User: How can a nanobody cover a surface that mixes greasy side chains with charged ones, without burying polar groups unpaired? The target is the addiction module toxin RelE, from Pseudomonadota.

Target sequence: MKLIWTPEAEKDRLDVLDYIAVDDPAAALRMNRVFQLAAERAATFPMAARAGDVPGTRELIPHPHYRLVYQIKGEAVWILGIIHTARQWPPAGDGTS

Starting nanobody: DVQLVESGGGVVQPGGSLRLSCVASGYTVEYNLTGWYRQAPGKEREKVAHILPFGDTEYADSAKGRFTISRDESKNTVYLQMNSLRPEDTAAYYCRALLLSNYREYWGQGTLVTVSS

Predicted starting complex, target first:
Amino acid sequence: MKLIWTPEAEKDRLDVLDYIAVDDPAAALRMNRVFQLAAERAATFPMAARAGDVPGTRELIPHPHYRLVYQIKGEAVWILGIIHTARQWPPAGDGTS
Amino acid sequence: DVQLVESGGGVVQPGGSLRLSCVASGYTVEYNLTGWYRQAPGKEREKVAHILPFGDTEYADSAKGRFTISRDESKNTVYLQMNSLRPEDTAAYYCRALLLSNYREYWGQGTLVTVSS
């Protein structure tokens, strides 16, 4: 299937890489490759990943610390975000922060 | 730099209609969750309606059949059409964004709806 990254997901990707690169630029490059390969796997096997927390989404875990969230729309896989695995959905279910 | 700006609130008689608008910036409404919540005086904030990525909708039981959530992707705007309004619908109505990119929520300032007989 086609692979498309939303602008928000591309920003997440860059933010993660910038965070890692402060201490270890080579690890940031390796993580970037991990994210790219995970996205390509989602495009190749779009139904193999588990259902995500948001209805209609699916999740891959290409690394212990990061989830890749995507949705199938038409003939494309849309990468919607890269989320740290400790984060939960929904973030504030009843209006408390 | 996510920003949500609500408009369209006001005073209306029972049985009337209002259309709320939420103009979004800093994210794309098509790829994230946007919805409407309301809070009446002395009550907890409650969900009214959500529109999900790519357009699926969810409604609270109190809104079903009377309220319709929709969006205009070209204006990055989400709407709530409220029909057959009742005094119980009196509340501050808030636009809420839940971004799939970072799992964070963002709120607008709210718009007041008053339904009085």

Advisor: It has to match both shape and chemistry. The target's strands present hydrophobic residues such as W78 and L80, near the acidic E59 and a helix bearing E8. The structures and effects described here come from a prediction model and may not reflect real binding. Numbering runs sequentially along each chain, not by an antibody scheme, and each design is compared with the best so far, called the reference.

User: What does L100→N do in the nanobody's CDR3 loop?

Advisor: The modelled interface improves, and this design becomes the reference. Leucine lies against the target's V54, L80 and W89; asparagine keeps the first two and trades W89 for V69. The pose shifts, bringing the binder's L33 and P53 onto target V54, while its N102 loses a backbone hydrogen bond to target R87. The gain may owe more to this reseating than to the amide itself.

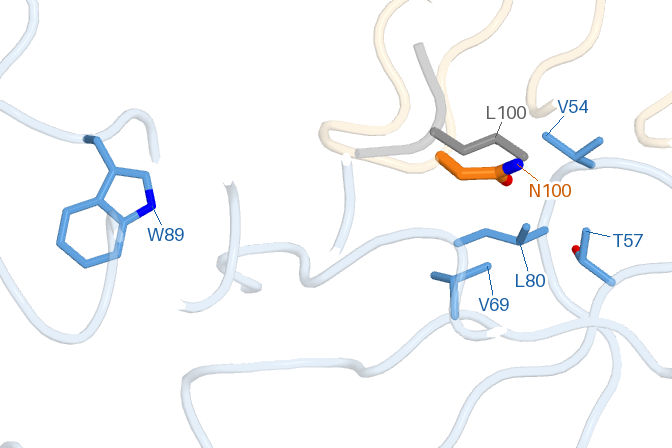
L100→N, with the old side chain in gray, the new one in orange and target residues V54, T57, V69, L80 and W89 in blue. Throughout, dashed lines are the polar contacts of just the one model drawn; some don't hold up in repeat predictions, and the text doesn't count them.

User: And N100→I at the same position?

Advisor: The modelled interface deteriorates sharply. Asparagine's neighbours on the target, V54, V69 and L80, are all hydrophobic, yet isoleucine yields no reliable pose. Matching greasiness is apparently not enough.

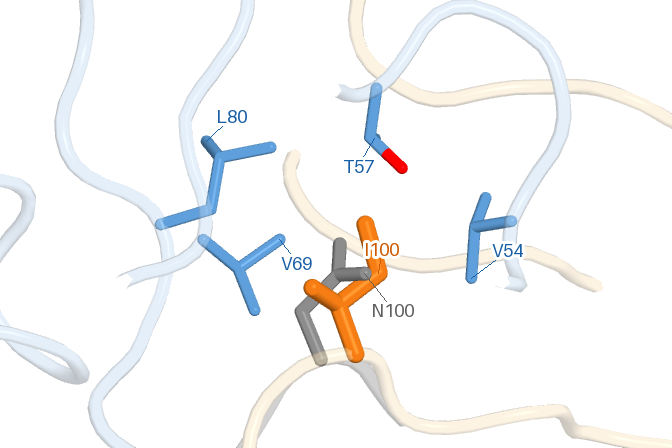
N100→I overlaid on the earlier pose, beside target V54, V69 and L80.

User: What about a large aromatic, N100→W?

Advisor: There is a severe deterioration in the modelled interface, with no dependable placement of the nanobody. The indole may be too big for the space asparagine fills among target V54, V69 and L80.

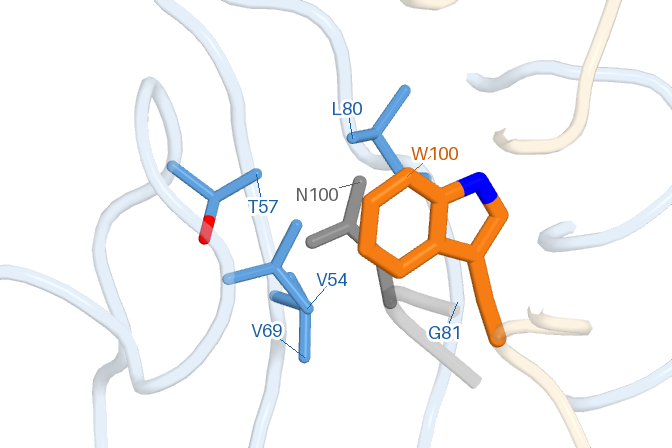
N100→W with target V54, V69, L80 and G81.

User: How does the neighbouring replacement S101→I fare?

Advisor: The modelled interface deteriorates greatly. Serine only grazes the target's D12, G81, I82 and I83, but with isoleucine the model cannot settle on a pose. A lightly contacting residue may still have little room to grow.

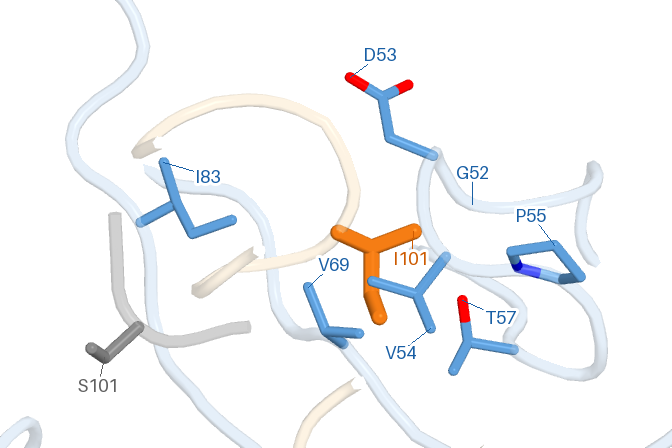
S101→I overlaid on the earlier pose, with target D53, V54, V69 and I83.

User: In CDR1, what follows from Y27→N?

Advisor: A steep deterioration of the modelled interface. Tyrosine merely brushes target E8, so its contacts do not explain why the pose becomes uncertain. Its ring may support the loop's own shape.

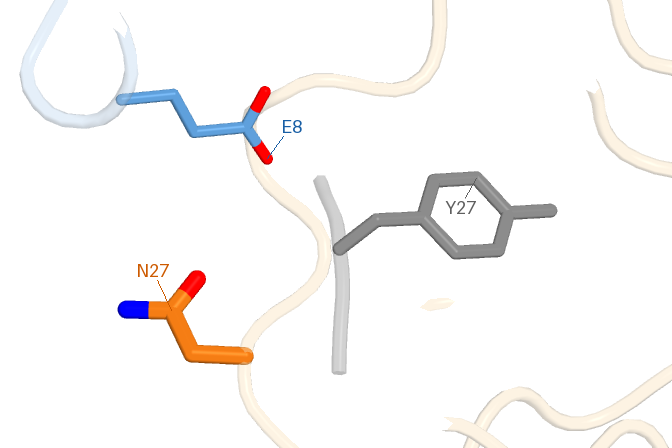
Y27→N overlaid on the earlier pose, near target E8.

User: What if CDR3 takes a negative charge, with N102→E?

Advisor: The modelled interface deteriorates badly. Asparagine has only a glancing contact with target I83, and glutamate leaves no trustworthy pose. Repulsion from the target's D53 is conceivable, but the contacts do not establish a cause.

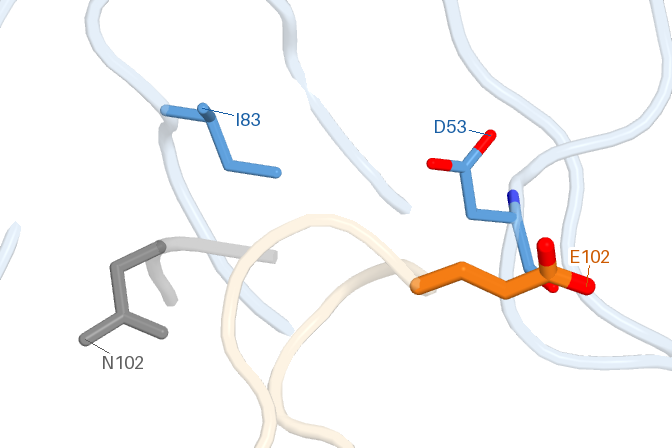
N102→E overlaid on the earlier pose, with target D53 and I83.

User: Y103→W swaps one aromatic for another in CDR3. What happens?

Advisor: Here the modelled interface deteriorates markedly. Tyrosine rests against the target's D53, V69 and I83 and hydrogen-bonds to E59 and the D53 backbone. Tryptophan, which gives no convincing pose, is wider and lacks the hydroxyl, so it probably cannot do both jobs.

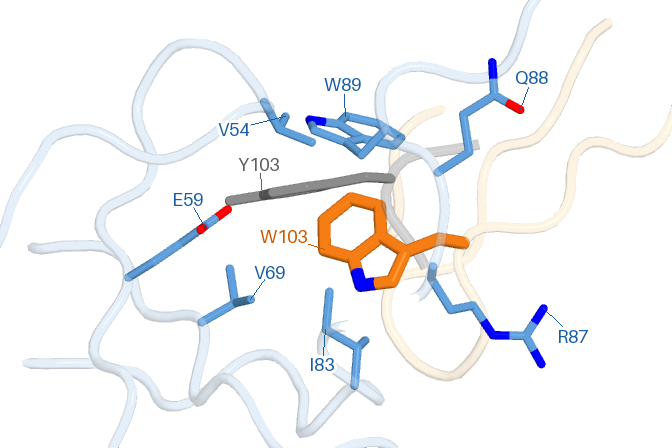
Y103→W with target E59, V69, I83 and W89.

User: What does T28→I do in CDR1?

Advisor: The modelled interface improves greatly. Threonine hydrogen-bonds to target E8 through both backbone and side chain. Isoleucine keeps the backbone bond and replaces the other with packing against target P7 and E8, while the binder's S101 gains a hydrogen bond to target D12. Covering the proline ring and glutamate's carbon stem plausibly outweighs the lost polar contact. This design, carrying N100 and I28, becomes the reference.

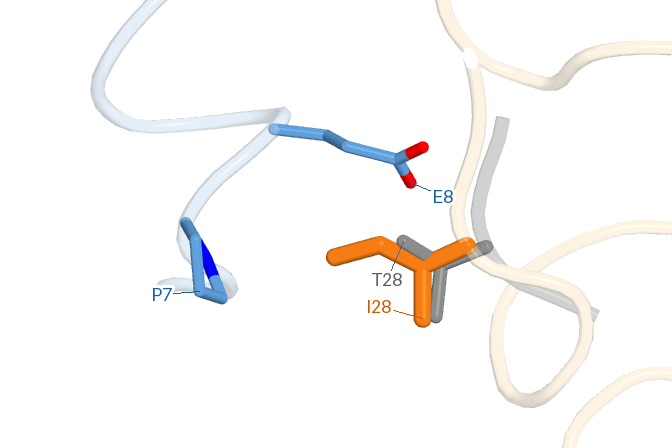
T28→I beside target P7 and E8.

User: And N32→M, further along that loop?

Advisor: It makes the modelled interface deteriorate heavily. Asparagine hydrogen-bonds to target E8, whereas methionine's side chain has no donor, and no credible pose emerges. With threonine gone from binder position 28, that carboxylate may depend all the more on asparagine.

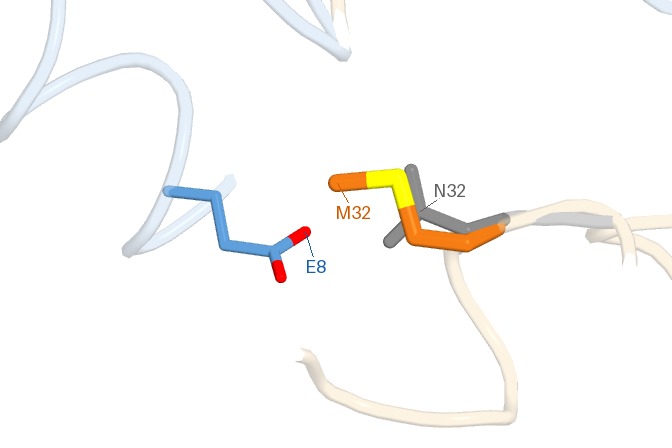
N32→M overlaid on the earlier pose, near target E8.

User: How does N102→H compare with the reference?

Advisor: The modelled interface deteriorates substantially. Histidine skims target I83, as asparagine does, and also W89. Elsewhere, binder Y31 loses its packing on target L80, and binder N100 on target V54. The ring seems to disturb the fit without adding a firm contact.

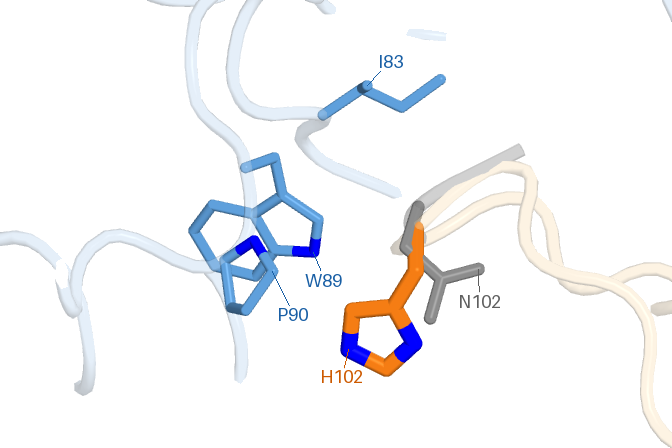
N102→H with target I83, W89 and P90.

User: What about the compact replacement N100→V?

Advisor: A large deterioration of the modelled interface results. Valine touches the same target residues as asparagine: V54, V69 and L80. However, binder S101 loses its hydrogen bond to target D12, and binder Y103 trades target V69 for V54. Branching next to the backbone may nudge the loop out of register.

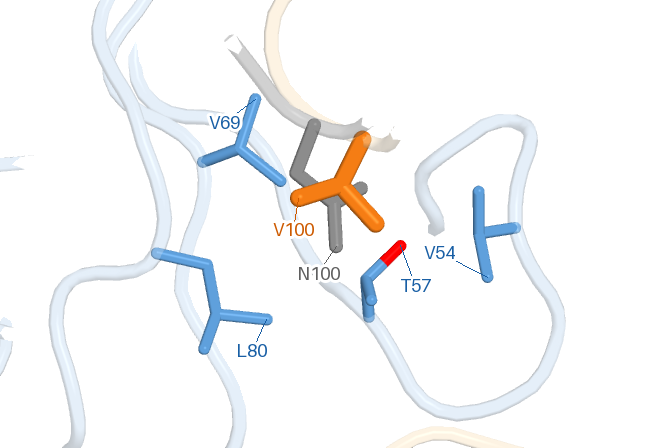
N100→V among target V54, T57, V69 and L80.

User: Does the isomer swap L33→I in CDR1 matter?

Advisor: Yes, the modelled interface deteriorates severely. Leucine sits against target V54, and isoleucine leaves the placement unresolved. As the two are equal in size and similarly greasy, the position of the branch is the likely issue.

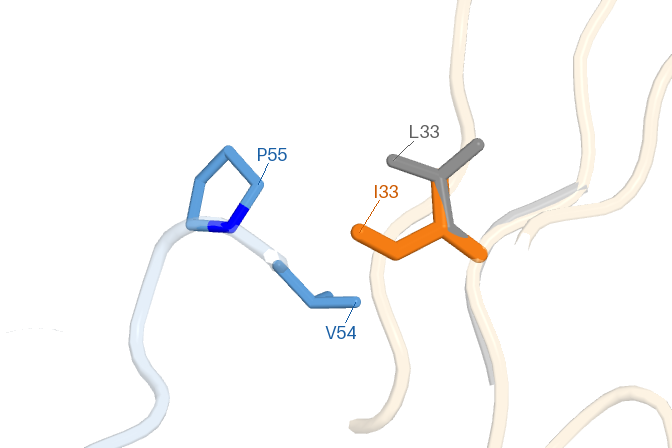
L33→I overlaid on the earlier pose, with target V54 and P55.

User: What does a flexible chain do, as in N100→M?

Advisor: The modelled interface deteriorates by a wide margin. Methionine keeps target V54 and L80 but meets W89 instead of V69, as the starting leucine does. The binder's L33, P53 and L98 all come off target V54, suggesting that the longer chain prevents close seating there.

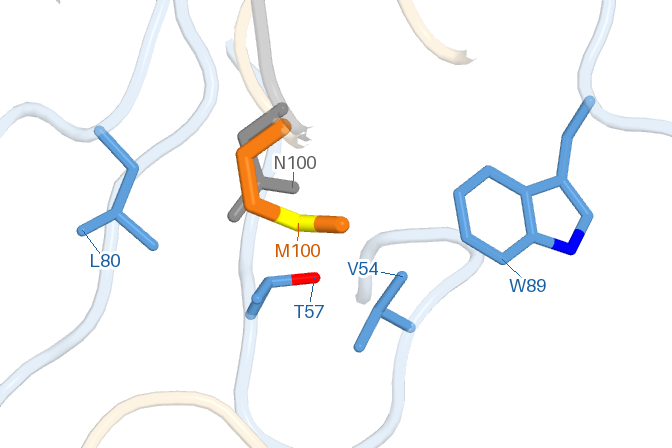
N100→M with the old binder overlaid on the new pose, beside target V54, L80 and W89.

User: And Y103→T, which keeps a hydroxyl?

Advisor: The modelled interface deteriorates strongly, and the pose is no longer reliable. Threonine is probably too short to reach tyrosine's hydrogen-bond partners on the target, D53 and E59, or to cover V69 and I83. Together with tryptophan, this suggests that ring and hydroxyl work as a unit.

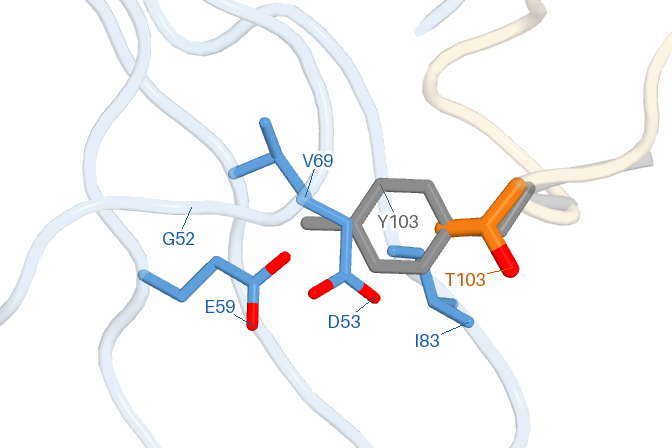
Y103→T with target D53, E59, V69 and I83.

User: In CDR2, what is the effect of F54→I?

Advisor: A major deterioration in the modelled interface. Phenylalanine spreads across the target's Q71, K73, W78 and L80, while isoleucine produces no firm pose. A smaller branched group presumably cannot span those strands as a flat ring does.

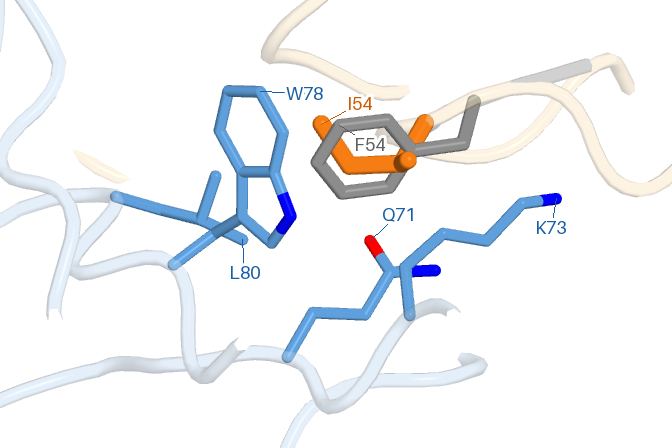
F54→I with target Q71, K73, W78 and L80.

User: What happens with Y27→F, which removes only a hydroxyl?

Advisor: The modelled interface deteriorates, though less than with asparagine there. Both rings make only faint contact with target E8, so the contacts leave the difference unexplained. The ring may supply most of this residue's support for CDR1, and the hydroxyl the rest.

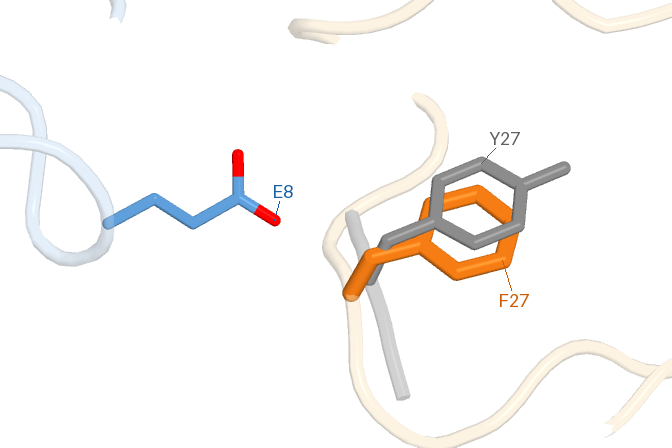
Y27→F near target E8.

User: How about S101→L in CDR3?

Advisor: With leucine, the modelled interface deteriorates drastically. In the current reference, serine hydrogen-bonds to target D12; leucine's side chain cannot, and no secure pose is found. Since isoleucine also does poorly before that bond appears, bulk probably matters too.

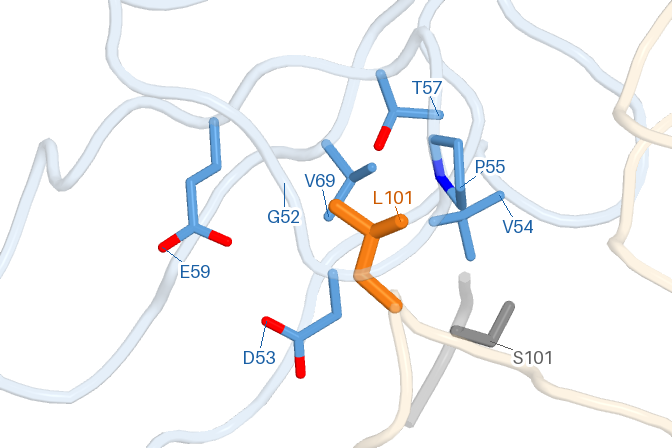
S101→L overlaid on the earlier pose, with target D53, V54, E59 and V69.

User: What comes of P53→Y in CDR2?

Advisor: The modelled interface deteriorates very considerably. Proline nestles against target V54, whereas tyrosine leaves the pose in doubt. It adds bulk and frees the backbone, either of which could displace the binder's adjacent F54.

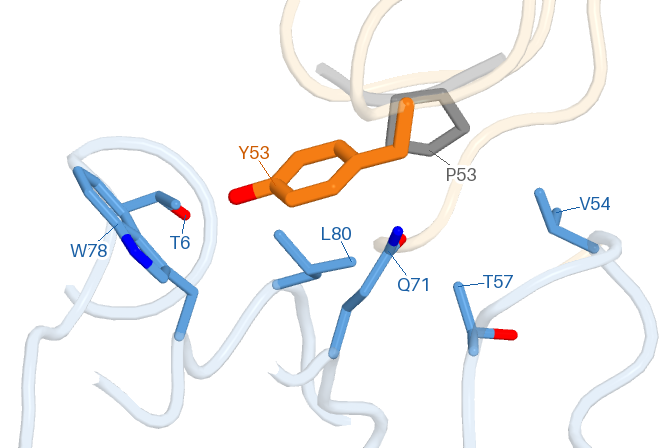
P53→Y overlaid on the earlier pose, with target V54, Q71, W78 and L80.

User: And a polar ring, N100→H?

Advisor: The modelled interface again deteriorates sharply. Histidine offers no believable pose in place of asparagine's fit among target V54, V69 and L80, so polarity alone seems insufficient. Across these replacements, the position appears to prefer something short and unbranched next to the backbone, though asparagine's exact advantage remains uncertain.

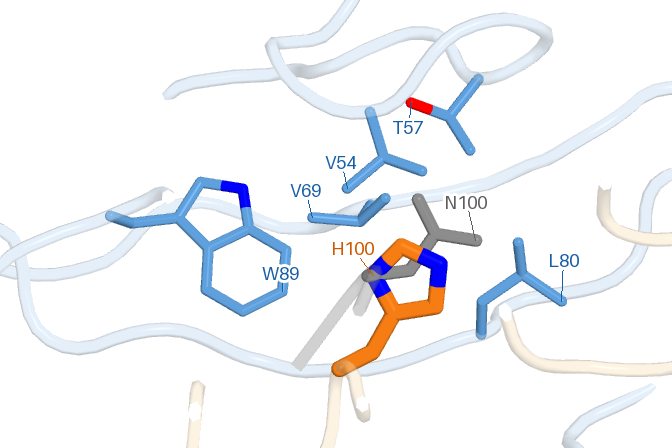
N100→H with target V54, V69, L80 and W89.

User: Which design comes out best overall?

Advisor: The one carrying L100→N and T28→I. Its modelled interface is greatly improved over the start and is predicted with confidence.

Final sequence: DVQLVESGGGVVQPGGSLRLSCVASGYIVEYNLTGWYRQAPGKEREKVAHILPFGDTEYADSAKGRFTISRDESKNTVYLQMNSLRPEDTAAYYCRALLNSNYREYWGQGTLVTVSS

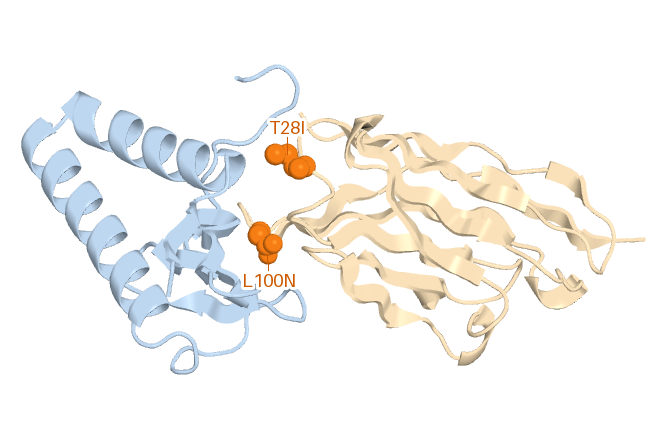
The whole final complex, with the target in pale blue, the binder in pale orange and the changed side chains, I28 and N100, as orange spheres.

User: So what does this target want from a binder?

Advisor: The predictions favor close, shape-matched packing with a few well-placed hydrogen bonds. Target V54 is a hub, surrounded by the binder's L33, P53, L98 and N100, with compact asparagine preferred at position 100. The strands around target W78 and L80 take aromatic rings, supplied by binder Y31 and F54. Binder Y103 combines a ring on target V69 and I83 with hydrogen bonds to D53 and E59.

Along the target's helix, the predictions favor a hydrophobic side chain at binder position 28 to cover P7, with small polar partners for the acids: binder N32 for E8 and binder S101 for D12. They also favor keeping the binder's Y27 and N102, despite their scant contacts. They disfavor greasy or bulky replacements at binder positions 100 and 101, loss of the rings at 27, 54 or 103, and the assumption that a similar side chain will fit, as L33→I and Y103→W illustrate.